# Shaping a nanobody against holo-[acyl-carrier-protein] synthase

The target is a bacterial holo-[acyl-carrier-protein] synthase, the enzyme that activates acyl carrier protein by attaching a phosphopantetheine arm.

Target sequence: MIIGIGVDIIDIKSFTESFNKSKRFRQRVFTENEIAYCESKPNKFQHYAARFAAKEAVMKAIGTGWSKGIQWTQIETINNGKENQQLKNDKRDMNGGKPEIRLSGKTLERSKDMGVDNIHISLSHSETQVIAFVVLENHK

Starting nanobody (VHH) sequence: QVQLVESGGGLVQAGGSLRLSCAASGFDFDFFAMYWYRQAPGKEREWVAAISHFSGSTEYADSVKGRFTISRDNAKNTVYLQMNSLKPEDTAVYYCYVYDDDDYWGQGTQVTVSA

Here is the predicted structure of the unmutated complex.
């Protein structure tokens, strides 16, 4: 049963300009894993923007915007690159796996209170924009 | 230190207009959704409007939809609420709000709409 849906679209240029205005934003918003992943990519700002869009899409799917106690780092996009080494012949993605969302802290608690047991995410981009689409599911 | 300072409130006759401003400082303004809330005497604080990060989408409470417009100027770290076709029911203290690891509220600005 679908409990919530969230979508966010971000202009990469606008995101990059705002990102470069602030030195502390990176560490406040992104986990060490997310930073390491994004910094490993030649188009790093696209990947940062996608992870930010994912966080926004999860918050929208919860349906309260930024509720008290929810922090950006509690919504993490995870790519398991080691498992995806076996998919080297997949022309769609030579370096990463399917993105997944991991929740922690109060964000995890609120998702449980809503009955969420599965989170689905899809990320896509053009040359100028990224989009994150999130589905919260109760699947028992 | 996050600070939010509202201005632009006042007394206006029904059918009139006001523009509220909220000057923000102490956080990375562009990345945060900004909100307007209001509180009428003897009532709980209620949400009025929201604007997402950057220059993103806007949302409105049903009671103000079509009359109020929220906007932001990221160069000035300022959020606006243009209030048109004001009604006596819009009389309240209007608050700017952001969540940045905690709740931050301005001190509010009084809007009074006379019949």
């Amino acid at each position: 049963m679908i409990i919530g849906i969230g979508v966010d679209i971000i202009d990469i240029k606008s995101f990059t300009e705002s990102f470069n205005k602030s030195k502390r934003f990176r560490q406040r918003v992104f986990t060490e894993n997310e930073i390491a992943y994004c910094e490993s990519k030649p188009n790093k700002f696209q990947h940062y923007a996608a992870r930010f869009a994912a966080k926004e899409a999860v918050m929208k799917a919860i349906g309260t915007g930024w509720s008290k106690g929810i922090q950006w780092t509690q919504i993490e996009t995870i790519n398991n690159g080691k498992e995806n080494q076996q998919l080297k012949n997949d022309k769609r993605d030579m370096n990463g796996g399917k993105p997944e969302i991991r929740l922690s802290g109060k964000t995890l608690e609120r998702s449980k209170d809503m009955g969420v047991d599965n989170i689905h995410i899809s990320l896509s981009h053009s040359e100028t924009q990224v989009i994150a689409f999130v589905v919260l599911e109760n699947h028992k | 230190q996050v600070q939010l300072v509202e201005s632009g409130g006042g007394l206006v006759q029904a059918g009139g207009s006001l523009r509220l401003s909220c000057a923000a400082s102490g956080f990375d303004f562009d990345f945060f959704a900004m909100y307007w809330y209001r509180q009428a005497p003897g009532k709980e604080r209620e949400w009025v409007a929201a604007i997402s990060h950057f220059s993103g989408s806007t949302e409105y409470a049903d009671s103000v939809k079509g009359r109020f417009t929220i906007s932001r100027d990221n160069a000035k770290n300022t959020v606006y609420l243009q209030m048109n076709s004001l009604k006596p029911e819009d009389t309240a203290v209007y608050y700017c709000y952001v969540y940045d690891d905690d709740d931050y509220w301005g001190q509010g600005t009084q809007v009074t709409v006379s019949a």

The site lies mostly on helices, with a strand and loops alongside. The target offers aromatic surface at F15, F19, F25, F52, W66 and W72, interspersed with basic K21, R28 and K68 and acidic D8 and E56. The nanobody meets it with its three binding loops, CDR1, CDR2 and CDR3.

All structures and outcomes here come from computation, and none from experiment. Each mutant is made from the best design so far, called the baseline, and is compared with it. Edits always refer to the binder, and numbering runs sequentially along each chain, without an antibody numbering scheme.

## CDR1 along the target's helices

The first mutant, F27E in CDR1, comes out behind the baseline in the prediction. The original phenylalanine only grazes target R24. A glutamate could in principle pair with that arginine, yet the mutant has no reliable placement on the target. The ring may matter more for the loop's own shape than for contact.

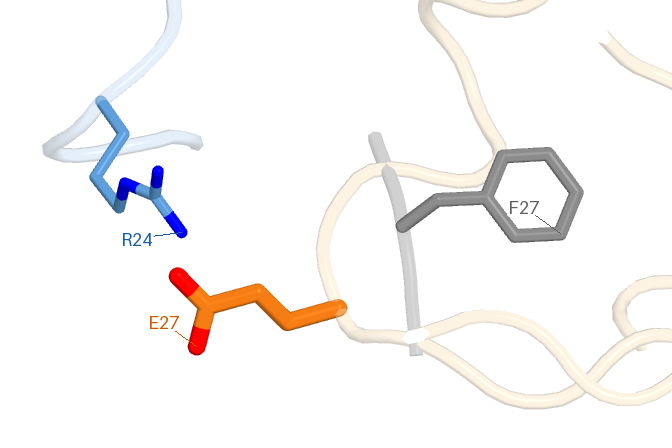
Close-up of F27E near target R24, with the old side chain in gray, the new one in orange and the target in blue. In every panel, a dashed line is a polar contact in that particular model; a bond that most other predictions lack is treated as absent in the text.

D30S, further along CDR1, also falls behind. Binder D30 rests against target S18, hydrogen-bonds to it and forms a salt bridge with target K21. With serine, the arrangement of the complex becomes uncertain. Serine can still hydrogen-bond, but it is shorter and uncharged, so the missing reach or charge is a plausible cause.

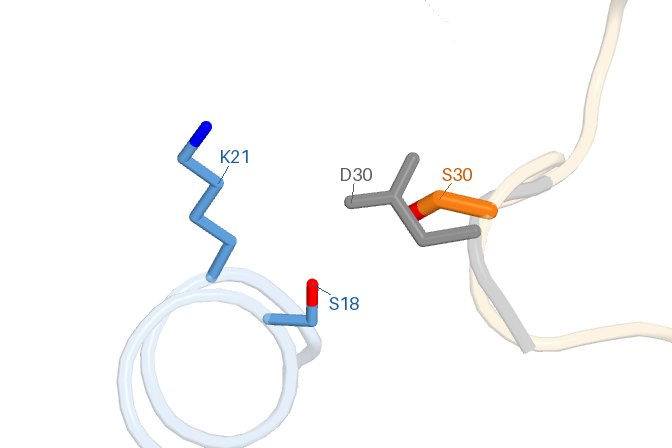
The D30S edit, with target S18 and K21.

Pairing F32I with A33V in CDR1 puts the mutant behind in the prediction. In the baseline, binder F32 lies against target W72, and binder A33 against target W66. The edits keep both positions hydrophobic, but replace a flat ring and a small methyl group with branched side chains. Shape may be the problem, although the mutant gives no trustworthy structure and neither edit can be blamed alone.

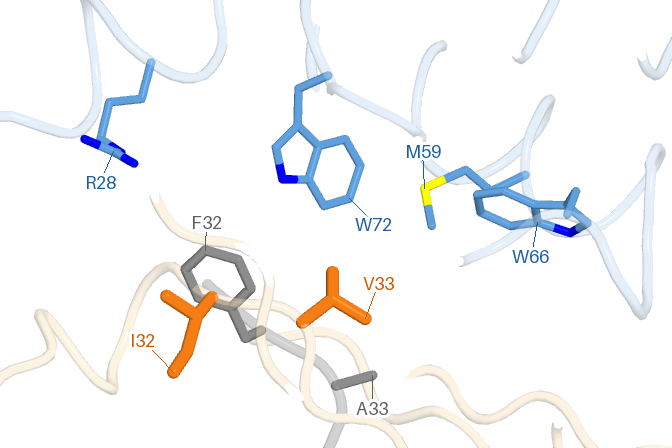
F32I and A33V, with target R28, M59, W66 and W72.

F27R, back near the start of CDR1, comes out behind. It places a positive charge where phenylalanine brushed target R24, and the nanobody is no longer positioned with confidence. Since both charges fare poorly here, repulsion alone is an unlikely explanation. A structural role for the hydrophobic ring would fit both mutants, though the contacts do not establish it.

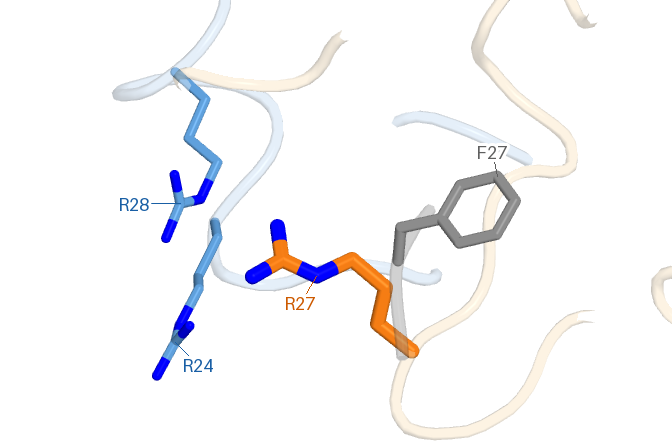
F27R beside target R24 and R28.

## CDR3 and its surroundings

With Y99I in CDR3, the design lands behind the baseline. Binder Y99 lies against target K68 and G69 and hydrogen-bonds to the backbone of G69. Isoleucine has neither the broad ring nor the hydroxyl, and the modelled complex is too uncertain to read. Either missing feature could contribute.

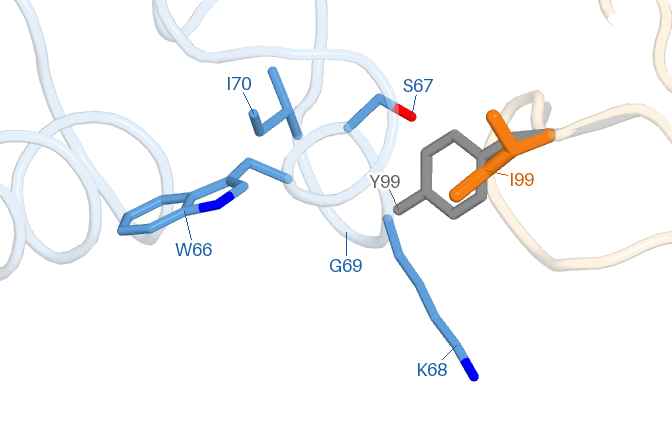
Y99I, with the target stretch from W66 to I70.

D101N, also in CDR3, comes out ahead in the prediction and becomes the baseline. The aspartate formed a salt bridge with target R28. The asparagine instead settles against target Q71 and W72, hydrogen-bonding through its own backbone to Q71 and also bonding to the backbone of W72.

The nanobody shifts on the target as well. Binder F54 gains contact with target S14, binder Y99 reaches target M59, and binder D100 adds a hydrogen bond to target W72. Meanwhile, binder H53 and F54 leave target F52, and binder D28 loses its packing against target S22. Removing the charge may free CDR3 to fit better around W72, with neighbouring D100 still available to the arginine. A salt bridge is not always the best use of a position.

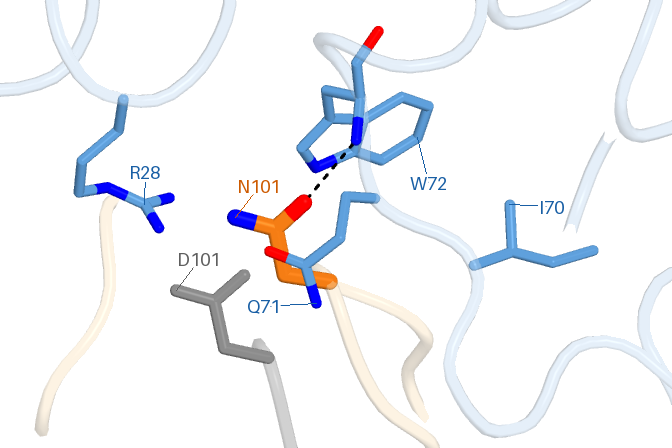
D101N, with target R28, I70, Q71 and W72.

The mutant combining S52G in CDR2 with D103E in CDR3 moves ahead, and both edits are carried forward alongside D101N. Binder position 52 makes no lasting contact as either serine or glycine. Binder D103 by now only skims target S67 and K68, and the longer glutamate finds no consistent partner in this mutant. The contacts do not explain the gain, and it cannot be assigned to either edit.

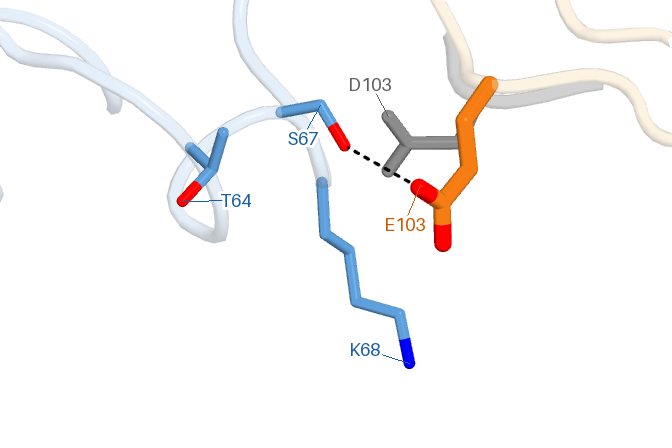
D103E, with target T64, S67 and K68.

Together, H53W in CDR2 and Y99N in CDR3 leave the design far behind in the prediction. In the baseline, binder H53 hydrogen-bonds to target D8 and fits against D8, I10 and E56. Binder Y99 touches target M59 and hydrogen-bonds to the backbones of target S67 and I70. The mutant has no dependable bound structure. Tryptophan may crowd the first position and asparagine may underfill the second, but this pair cannot separate those effects.

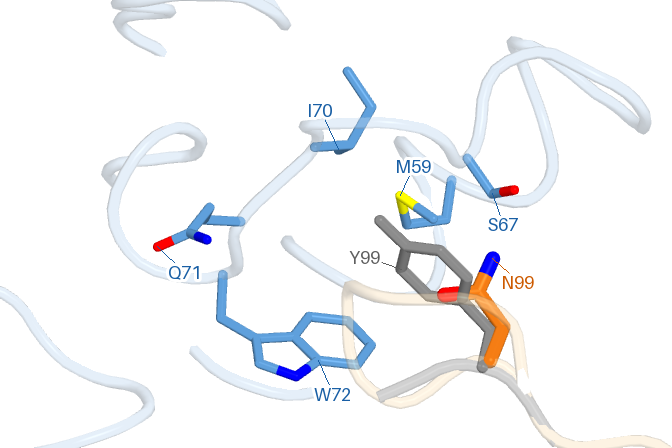
Y99N, with the mutant laid onto the earlier design's pose beside target M59, S67, I70, Q71 and W72.

The single CDR3 edit Y99T comes out far behind. Threonine gives up the tyrosine's contact with target M59 and its bonds to the target backbone, leaving a faint touch on target W66. Binder N101 also loses its bond to the backbone of target W72, and CDR1 loses contacts with target R28 and F52, while CDR2 gains some packing. Taken with Y99I, this suggests that a smaller, branched side chain cannot span the space the ring occupies.

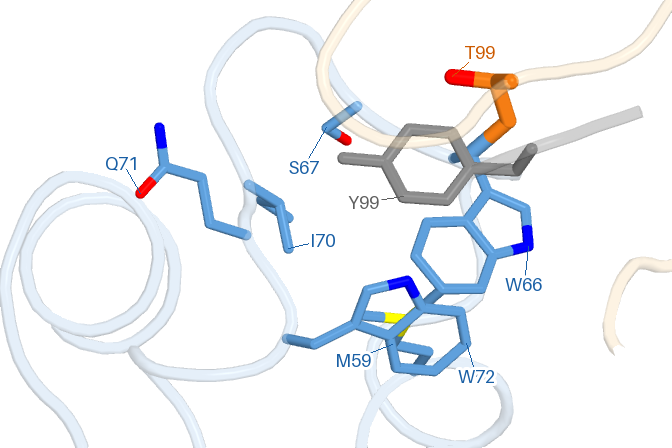
Y99T among target M59, W66, S67, I70, Q71 and W72.

Next door, D100A also drops far behind the baseline. Binder D100 makes a salt bridge with target R28 and a hydrogen bond with target W72, and the methyl group of alanine can supply neither. Nearby packing rearranges: for example, binder H53 gains contact with target F52 as binder F32 loses it. The two original aspartates at 100 and 101 thus appear to play different roles, with D100 tying CDR3 to both the arginine and the tryptophan.

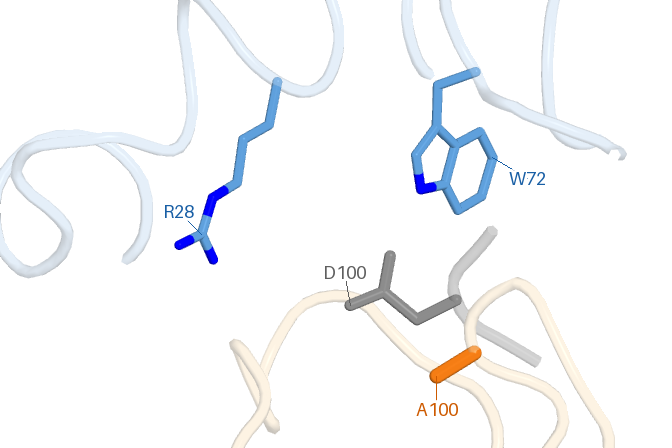
D100A, with target R28 and W72.

## The phenylalanine patch and its polar rim

F31Q in CDR1, made with F54Y in CDR2, comes out far behind in the prediction. Binder F31 nestles among target F15, S18, F19, F25 and F52, while binder F54 lies on target S14 and F15. After the edits, the nanobody's placement is unclear. Putting a polar amide into a cluster of phenylalanines is probably costly, but the added hydroxyl at binder position 54 could also contribute.

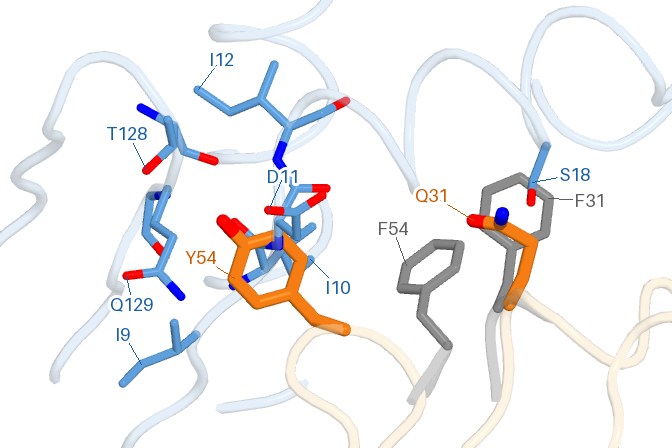
F31Q and F54Y, with the mutant laid onto the earlier design's pose near target I9 to I12, S18 and T128 to V130.

On its own, H53F in CDR2 puts the design far behind. Histidine sits against target I10 and the acidic D8 and E56, and hydrogen-bonds to D8. Phenylalanine keeps a ring but lacks the nitrogens needed for that bond, and no convincing complex emerges. This corner seems to prefer a compact polar ring, a reading that also fits the mutant containing H53W.

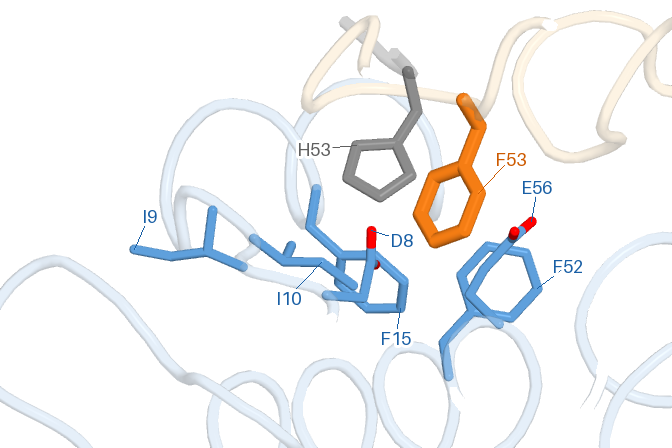
H53F, with target D8, I9, I10, F15, F52 and E56.

The CDR1 edit D28V finishes behind the baseline. Binder D28 hydrogen-bonds to target S22, leans on target F25 and forms a salt bridge with target R28. Valine makes only glancing contact with target S18, K21 and S22. Although CDR2 gains some packing, binder F32 loses target F52, binder Y99 loses target M59, and binder D100 loses its bond to target W72. The aspartate may therefore help position loops beyond its own.

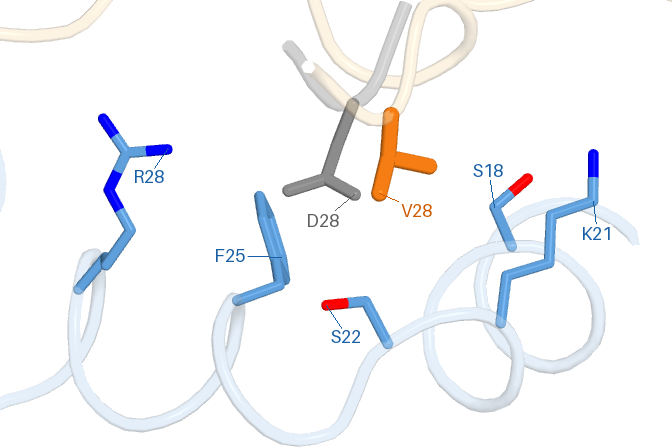
D28V, with target S18, K21, S22, F25 and R28.

Combining D30L and F32Y in CDR1 gives a mutant that is far behind in the prediction. Leucine cannot reproduce the aspartate's hydrogen bond to target S18 or its salt bridge with target K21. Tyrosine adds a hydroxyl to a ring that sits among target F25, F52 and W72, where a polar group may be hard to satisfy. The modelled arrangement is unreliable, and either edit or both could be responsible.

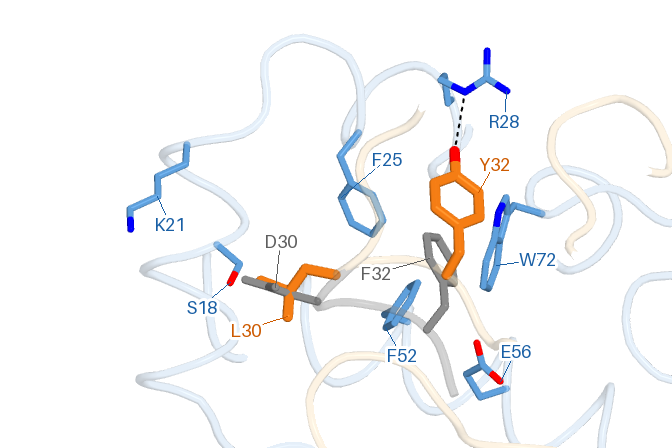
F32Y and D30L, with target residues including S18, K21, F25, F52 and W72.

## CDR3 beside target M59

Y99W in CDR3 comes out ahead in the prediction and joins the baseline. Tyrosine touched target M59 and hydrogen-bonded to the backbones of target S67 and I70. Tryptophan gives up those bonds but spreads across target M59, W66, S67, I70, Q71 and W72. Its wider ring system probably fills the space better. That fits the other edits here, since the mutants with smaller isoleucine, threonine or asparagine all fall behind, though asparagine appears only in a pair.

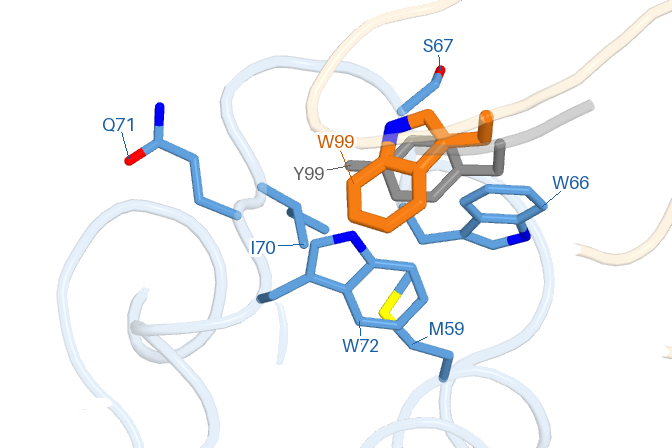
Y99W among target M59, W66, S67, I70, Q71 and W72.

## The interface as a whole

The best design carries S52G, Y99W, D101N and D103E. It comes out far ahead of the starting nanobody in the prediction, and its interface is modelled with confidence.

Final sequence: QVQLVESGGGLVQAGGSLRLSCAASGFDFDFFAMYWYRQAPGKEREWVAAIGHFSGSTEYADSVKGRFTISRDNAKNTVYLQMNSLKPEDTAVYYCYVWDNDEYWGQGTQVTVSA

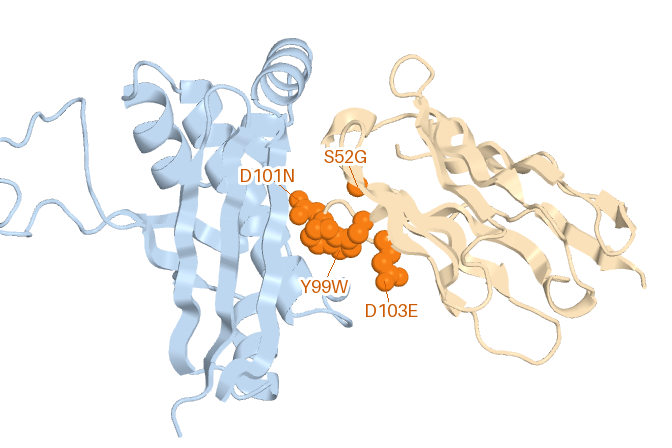
The whole final complex, with the target in pale blue, the binder in pale orange and the side chains that differ from the start as orange spheres.

The predictions favor aromatic side chains against this target's hydrophobic surfaces. Binder F31, F32 and F54 cover the phenylalanine patch, although they are only ever edited in pairs, so their individual weights are uncertain. Binder position 99 does best with a large ring, with tryptophan reaching target M59, W66 and W72.

Around those rings, the predictions favor well-matched polar groups: binder D28 for target S22 and R28, binder D30 for target S18, binder H53 for target D8, and binder D100 for target R28 and W72. At binder position 101, neutral asparagine is preferred to aspartate. Binder G52 and E103 are supported only as a pair, with E103 hydrogen-bonding to target S67 in the final model.

For better predicted binding, avoid shrinking binder position 99, putting a charge at 27, or stripping the acids at 28, 30 and 100. Avoid replacing the histidine at 53 with a nonpolar ring, and be wary of adding polar groups to the side chains that face the target's phenylalanines.